# Substitutions in a nanobody against a Corynebacterium VapC family toxin

Target, a VapC family toxin from a type II toxin-antitoxin system: MNSSGAVYVDTSALIPLAVSEVHSAWAKQVLDDKDLVSSVIGKVELARVPKRTEEFGAQILGLAAKLSLVGLNSEVVEFAGAIPGFLKALDAIHLGTWLLLRSREFHCDFVTADRQLARAATTVGATVIHPFGSEL

Starting nanobody: DVQLQASGGGSVQAGGSLRLSCVASQNVEAMLSIGWYRQVPGSQRERVALIRRGIPIIAGSVEGRFTISRDNAKNSIYLQMNNLKPEDSAVYYCRAIFGGDYWGQGTQVTVSS

In silico complex, binder last:
């Protein structure tokens, strides 16, 4: 039995772990005890979050350090470019990275707190974990 | 059954480099996963870098400094460790998933400030 306890996360699902906000309880619940896989671009996104306090900055750095990161390569670019519909470039890279993983039989749920990305991931066949309930 | 032989550990000053090697008794290209974990005394082993179904996956704590590579002809993987920091000091283990879960013996890396 393959126990992958791994999930793919985009940055919108990670930030609630570092700062108290509306999705923090959700993020803690769904990501607890999981191996967190993401794209290397997620480190760029985390680095660009405004750090209002030293404690918040330290939490962001600690969060980035805990990720398992997949690099941006030509396969990811090809998958990202082929996603139907409109999607911001960084979101397309996240979903393209997940598509690479699936193409290599690395099976994991897609976790996001971004509504548009959740819809796109659902459309391409991911099991999506998101905080929007039936209103997606 | 898979046997894994790790080597290349040692002592280095901060900012230095080391290259770890792991030789497998089976074809590394055929493995589901092969890579490196590390352990500091009193802590659980943590993933450092692995290749799973051909995809390199790197821990965020070492991304940009460490690179995993594979040489299928030599049934080997390597961990190139650059810009080493004291917190990288640990015993490094090679691990493979190939029908079963196999661990090599550790190799010590010590980074002095």

Residues are numbered sequentially along each chain, without an antibody numbering scheme. All structures and binding effects here were computed, and none should be taken as an experimental result.

The site spanned a target strand around S68–V70 and a helix and loop around L100–F106. In the nanobody's CDR2, R52, R53, I55 and I57 gathered around the L100–F106 stretch, while I58 and framework residues G60 and S61 made backbone hydrogen bonds to the target's L69, L67 and A65. Framework residues R47 and E63 formed salt bridges with the target's D35 and K43, respectively.

Each round was built on the incumbent, the best design up to that point. Substitutions always refer to the nanobody.

## Round 1: I55Q

I55 rested against the target's L100, L101 and R104. With glutamine there, the modelled interaction got much weaker, and no reliable pose emerged. A polar amide was probably a poor partner for the leucines.

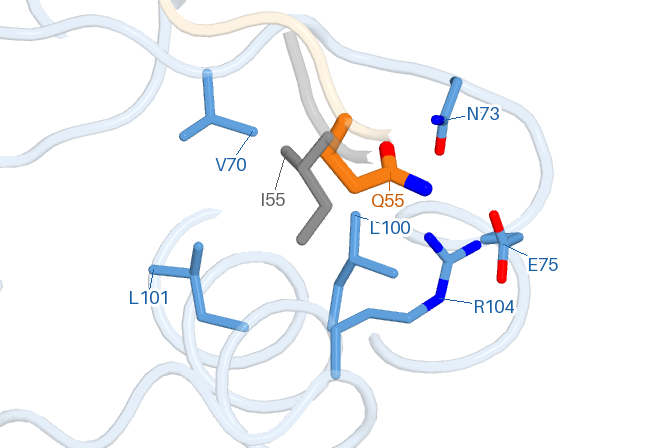
I55Q overlaid on the incumbent's pose near L100, L101 and R104, with the old side chain gray, the new one orange and target residues blue. Dashes in these pictures mark polar contacts in a single prediction; only those that persist from model to model count as bonds in the text.

## Round 2: I55R+I58F

This pair changed I55 on the leucine patch and I58, whose backbone bonded to the target's L69. The variant ranked far worse and could not be placed with confidence. Charge against leucines was a plausible cause, though I58F may have contributed.

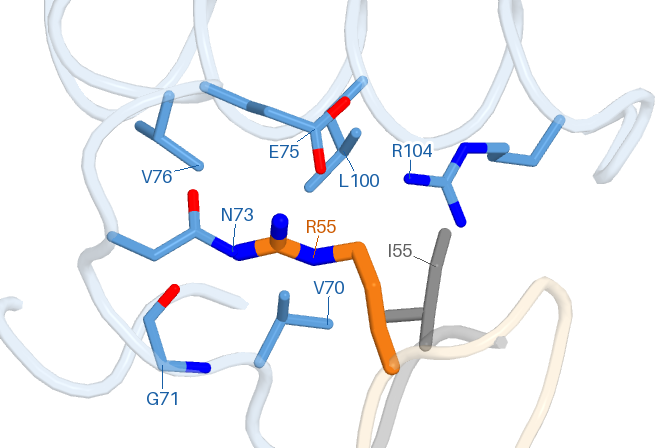
I55R overlaid on the incumbent's pose near V70, L100 and R104.

## Round 3: G54R

G54, in CDR2, only grazed the target's R104. Arginine was predicted to weaken binding sharply, leaving no dependable pose. It may have crowded the turn or repelled R104.

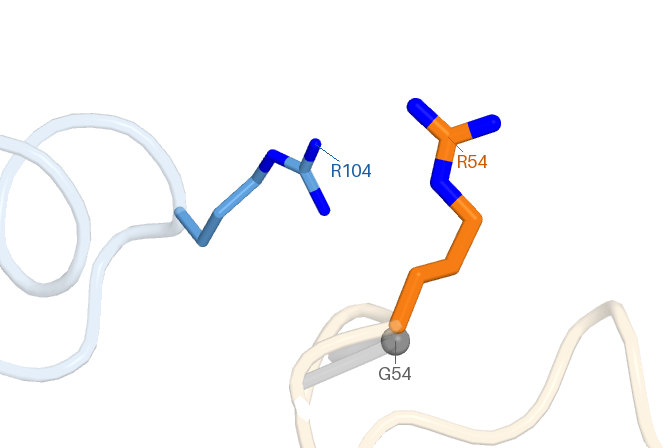
G54R beside the target's R104.

## Round 4: I58Y

I58 held the target's L69 through its backbone. The modelled interface deteriorated with tyrosine. The backbone bond survived, but nanobody S61 stopped packing against the target's A65, suggesting that the larger ring disturbed the neighbouring segment.

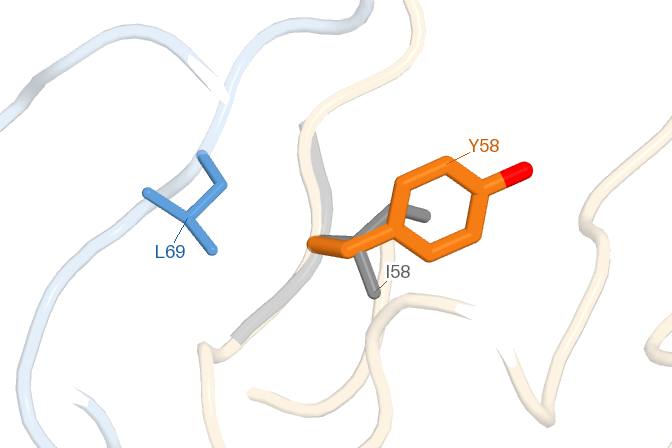
I58Y beside the target's L69.

## Round 5: F98D

F98, in CDR3, had no lasting contact with the target. Aspartate was expected to enhance affinity, and the variant became the incumbent. D98 made no stable contact either, so the interface offered no explanation.

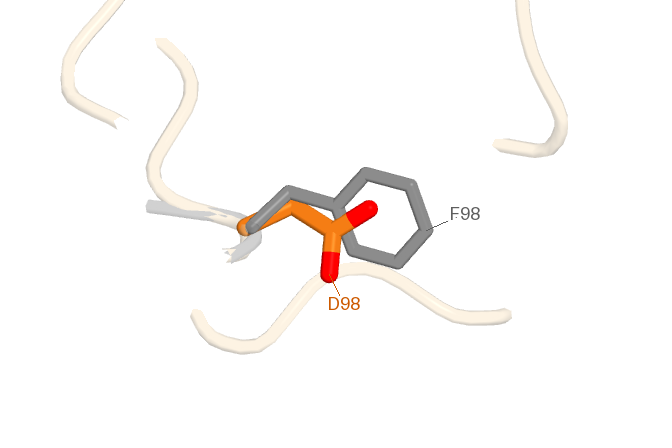
F98D, with no target residue close enough to draw.

## Round 6: I57W

I57 lay against the target's S68 and F106. Tryptophan made the modelled interaction far weaker, and the pose became uncertain. The indole was probably too large for the space between strand and loop.

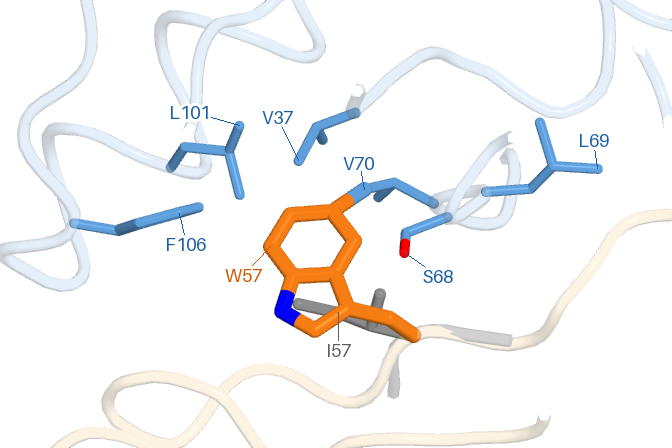
I57W among the target's S68, V70, L101 and F106.

## Round 7: I55F

Phenylalanine replaced the isoleucine that touched the target's L100, L101 and R104. The design ranked far worse, without a trustworthy pose. Hydrophobicity alone was apparently insufficient, and a rigid ring may not have fitted.

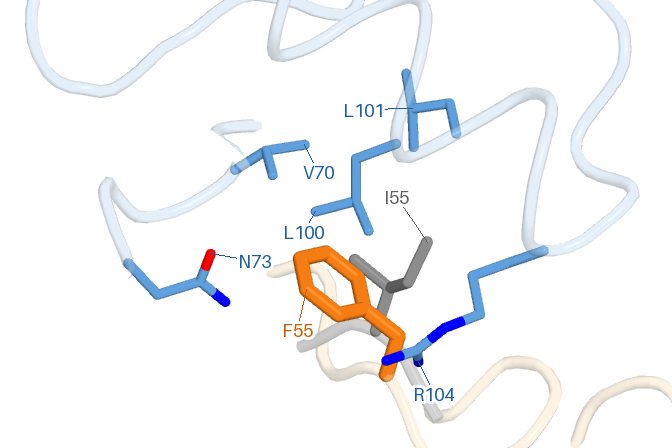
I55F near the target's V70, L100, L101 and R104.

## Round 8: G54S

Serine added a small side chain where G54 brushed the target's R104. It was predicted to weaken binding, though less than arginine had. S54 still made only glancing contact, so the cost may have come from losing glycine's backbone freedom.

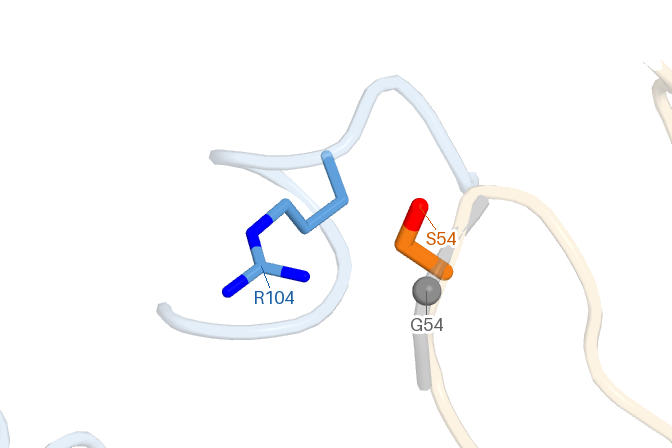
G54S beside the target's R104.

## Round 9: G54Y

The same glycine, at the edge of the target's R104, became tyrosine. The modelled interface deteriorated severely, and no convincing pose remained. Together, the substitutions here suggested a turn that preferred glycine and tolerated bulk least, charged or not.

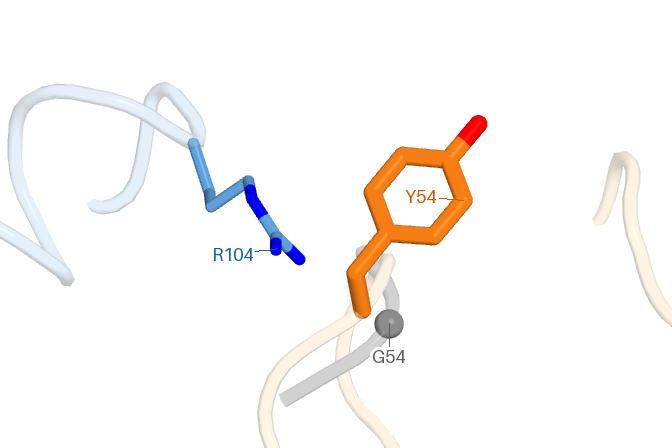
G54Y overlaid on the incumbent's pose beside R104.

## Round 10: I55L

I55, on the target's L100, L101 and R104, was exchanged for its isomer. Predicted binding was essentially unchanged, and the incumbent stayed. L55 kept those contacts and reached V70, consistent with a patch suited to aliphatic side chains. Nanobody R52 gained a hydrogen bond to the target's E105 backbone, while R53 lost its bond to the R104 backbone.

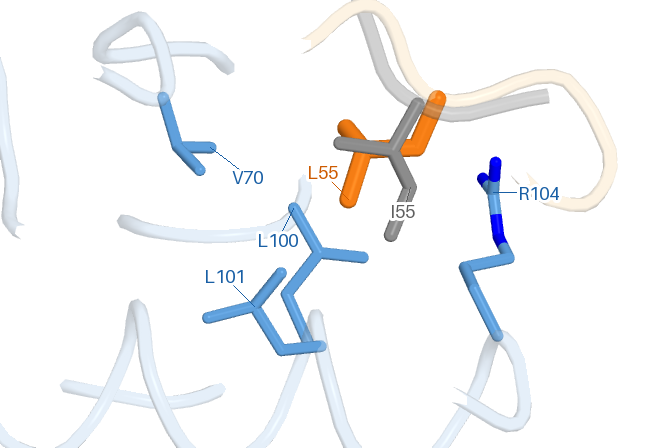
I55L against the target's V70, L100, L101 and R104.

## Round 11: R52K+I55V

R52 leaned on the target's F106, and I55 on L100, L101 and R104. The pair ranked level with the incumbent and was not kept. K52 retained F106 and hydrogen-bonded to the target's S3, while V55 traded L100 for V70. Nanobody R53 shifted a hydrogen bond from the R104 backbone to that of E105. These conservative changes seemed to rearrange contacts without net gain.

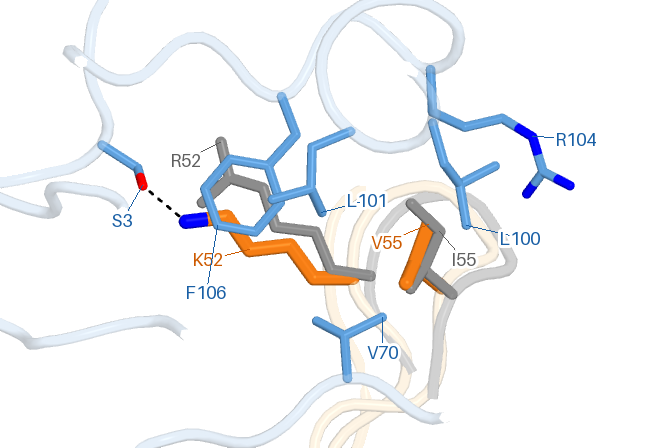
R52K+I55V near the target's S3, V70, L101, R104 and F106.

## Round 12: R53E+I55D

R53 hydrogen-bonded to the target's R104 and formed a salt bridge with E105, while I55 covered the leucines. The two acids were expected to reduce affinity greatly, and the model found no credible pose. E53 could have repelled E105, and D55 would have set charge against nonpolar surface. Either might have sufficed.

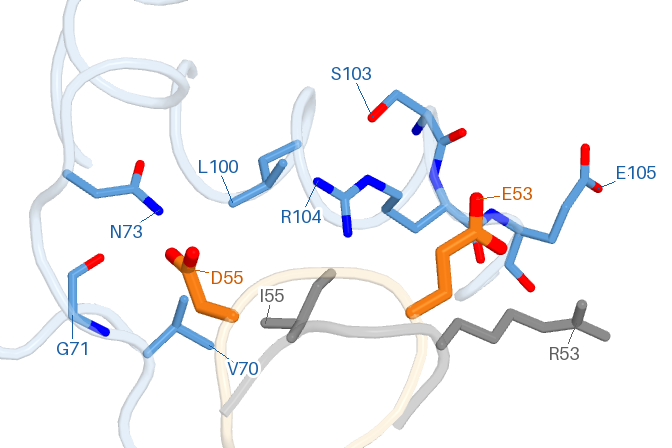
R53E+I55D overlaid on the incumbent's pose near L100, R104 and E105.

## Round 13: R52Y

R52 packed against the target's F106. With tyrosine, the modelled interaction got stronger, and this design took over as incumbent. Y52 kept F106 and hydrogen-bonded to the E105 backbone, while nanobody R47 and L50 gained packing on the target's M1. Arginine had made a similar bond in round 10 without net benefit, so the aromatic ring and the added packing seemed the likelier reasons.

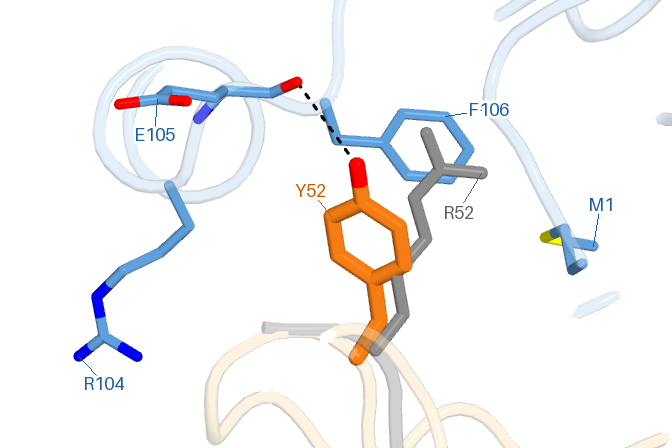
R52Y among the target's M1, R104, E105 and F106.

## Round 14: L50I

L50, in CDR2, touched the target's M1. Isoleucine left the predicted affinity about where it was and was not adopted. I50 still met M1, and nanobody I57 picked up packing on F106. The target's N terminus seemed indifferent to the change in branching.

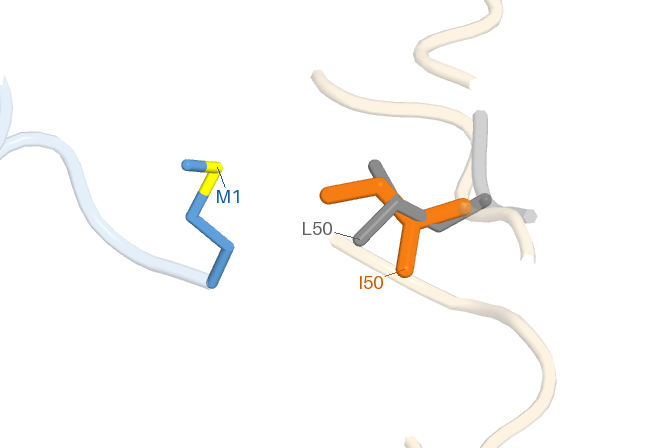
L50I beside the target's M1.

## Round 15: I97V

I97, in CDR3, made only marginal contact with the target's M1. Valine ranked about the same, so the incumbent stood. V97 had no persistent contact, implying that the original one had contributed little.

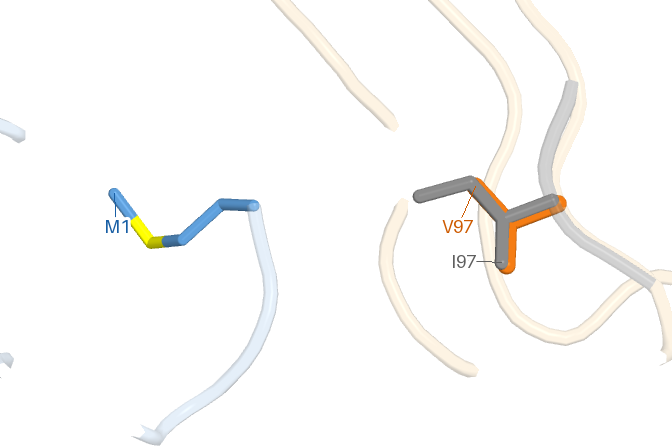
I97V near the target's M1.

## Round 16: L32K+D98H

Neither L32 in CDR1 nor D98 in CDR3 touched the target consistently. Together, the substitutions were predicted to strengthen binding, and both were carried forward. Neither new residue made a stable contact, and hydrogen bonds from nanobody Y37 and R53 to the target's M1 and R104 backbones were lost. The contacts did not account for the gain, and neither substitution could be credited alone.

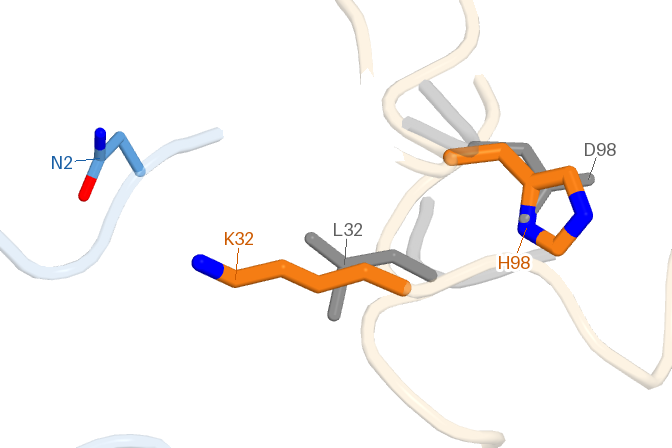
L32K+D98H, with the target's N2 nearby.

## Round 17: S33T+L50F

S33, in CDR1, hydrogen-bonded to the backbone of the target's M1, and L50 packed against that residue. The modelled interface held steady overall, leaving the incumbent in place. T33 lost the bond, but nanobody Y37 regained one, and F50 still met M1. Contact with the target's V70 passed from I55 to I57. These exchanges may have cancelled out.

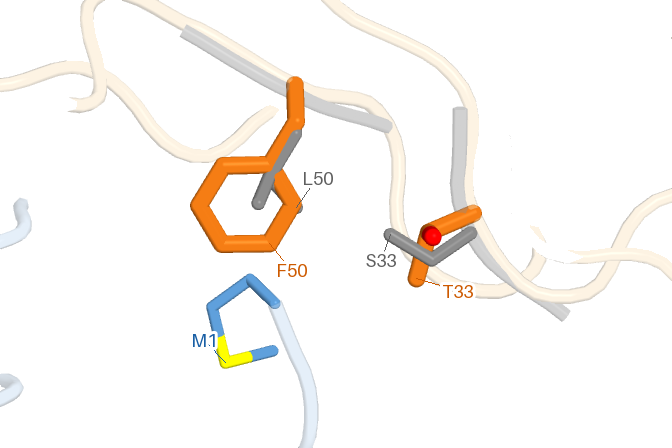
S33T+L50F around the target's M1.

## Round 18: R53K

R53 packed on the target's R104 and E105, with a backbone hydrogen bond to the former and a salt bridge to the latter. Lysine made no appreciable difference to predicted binding and was not retained. K53 lost the E105 packing but kept the other contacts, suggesting that positive charge mattered more than arginine's shape.

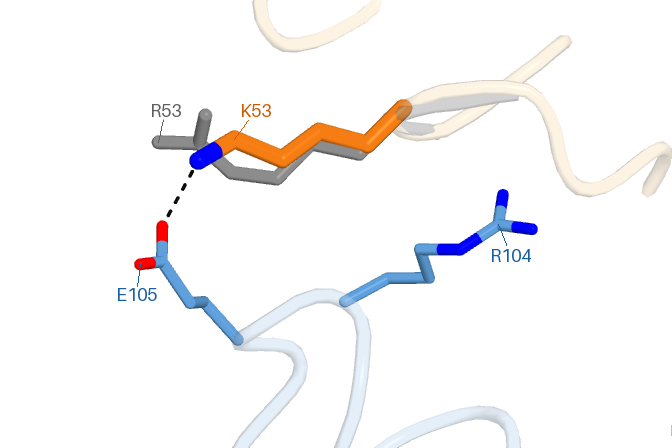
R53K beside the target's R104 and E105.

## The resulting design

The best design came from round 16 and differed from the start by L32K+R52Y+F98H. It ranked far better than the starting nanobody, with a confidently predicted interface.

Its sequence: DVQLQASGGGSVQAGGSLRLSCVASQNVEAMKSIGWYRQVPGSQRERVALIYRGIPIIAGSVEGRFTISRDNAKNSIYLQMNNLKPEDSAVYYCRAIHGGDYWGQGTQVTVSS

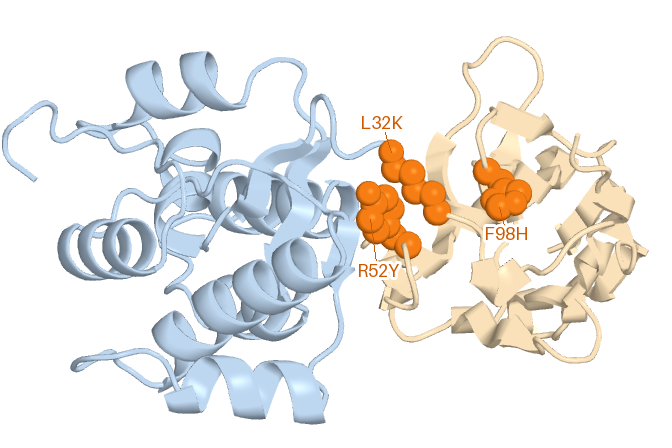
The whole final complex, with the target pale blue, the nanobody pale orange and side chains that differ from the start as orange spheres.

## What this target wants from a binder

The predictions favored a snug CDR2. Position 55 needed a medium-sized aliphatic side chain against the target's V70, L100, L101 and R104. Isoleucine and leucine served equally, as did valine alongside R52K. Tyrosine was preferred at 52, against E105 and F106, with arginine or lysine at 53 to pair with E105. Glycine at 54 and isoleucine at 57 and 58 outranked the replacements tried.

The final model also retained backbone bonds from nanobody positions 58, 60 and 61 to the target's A65–L69 stretch, and the R47 and E63 salt bridges, although only 58 among these was varied. Positions 33, 50 and 97, near the target's M1, were more forgiving. Changes at 32 and 98 accompanied predicted gains without steady contact, so they offered no clear chemical rule.

The models argued against polar, charged or aromatic residues at 55, any side chain at 54, and large rings at 57 or 58. An acid at 53 also looked unfavorable, though it was tested only together with I55D.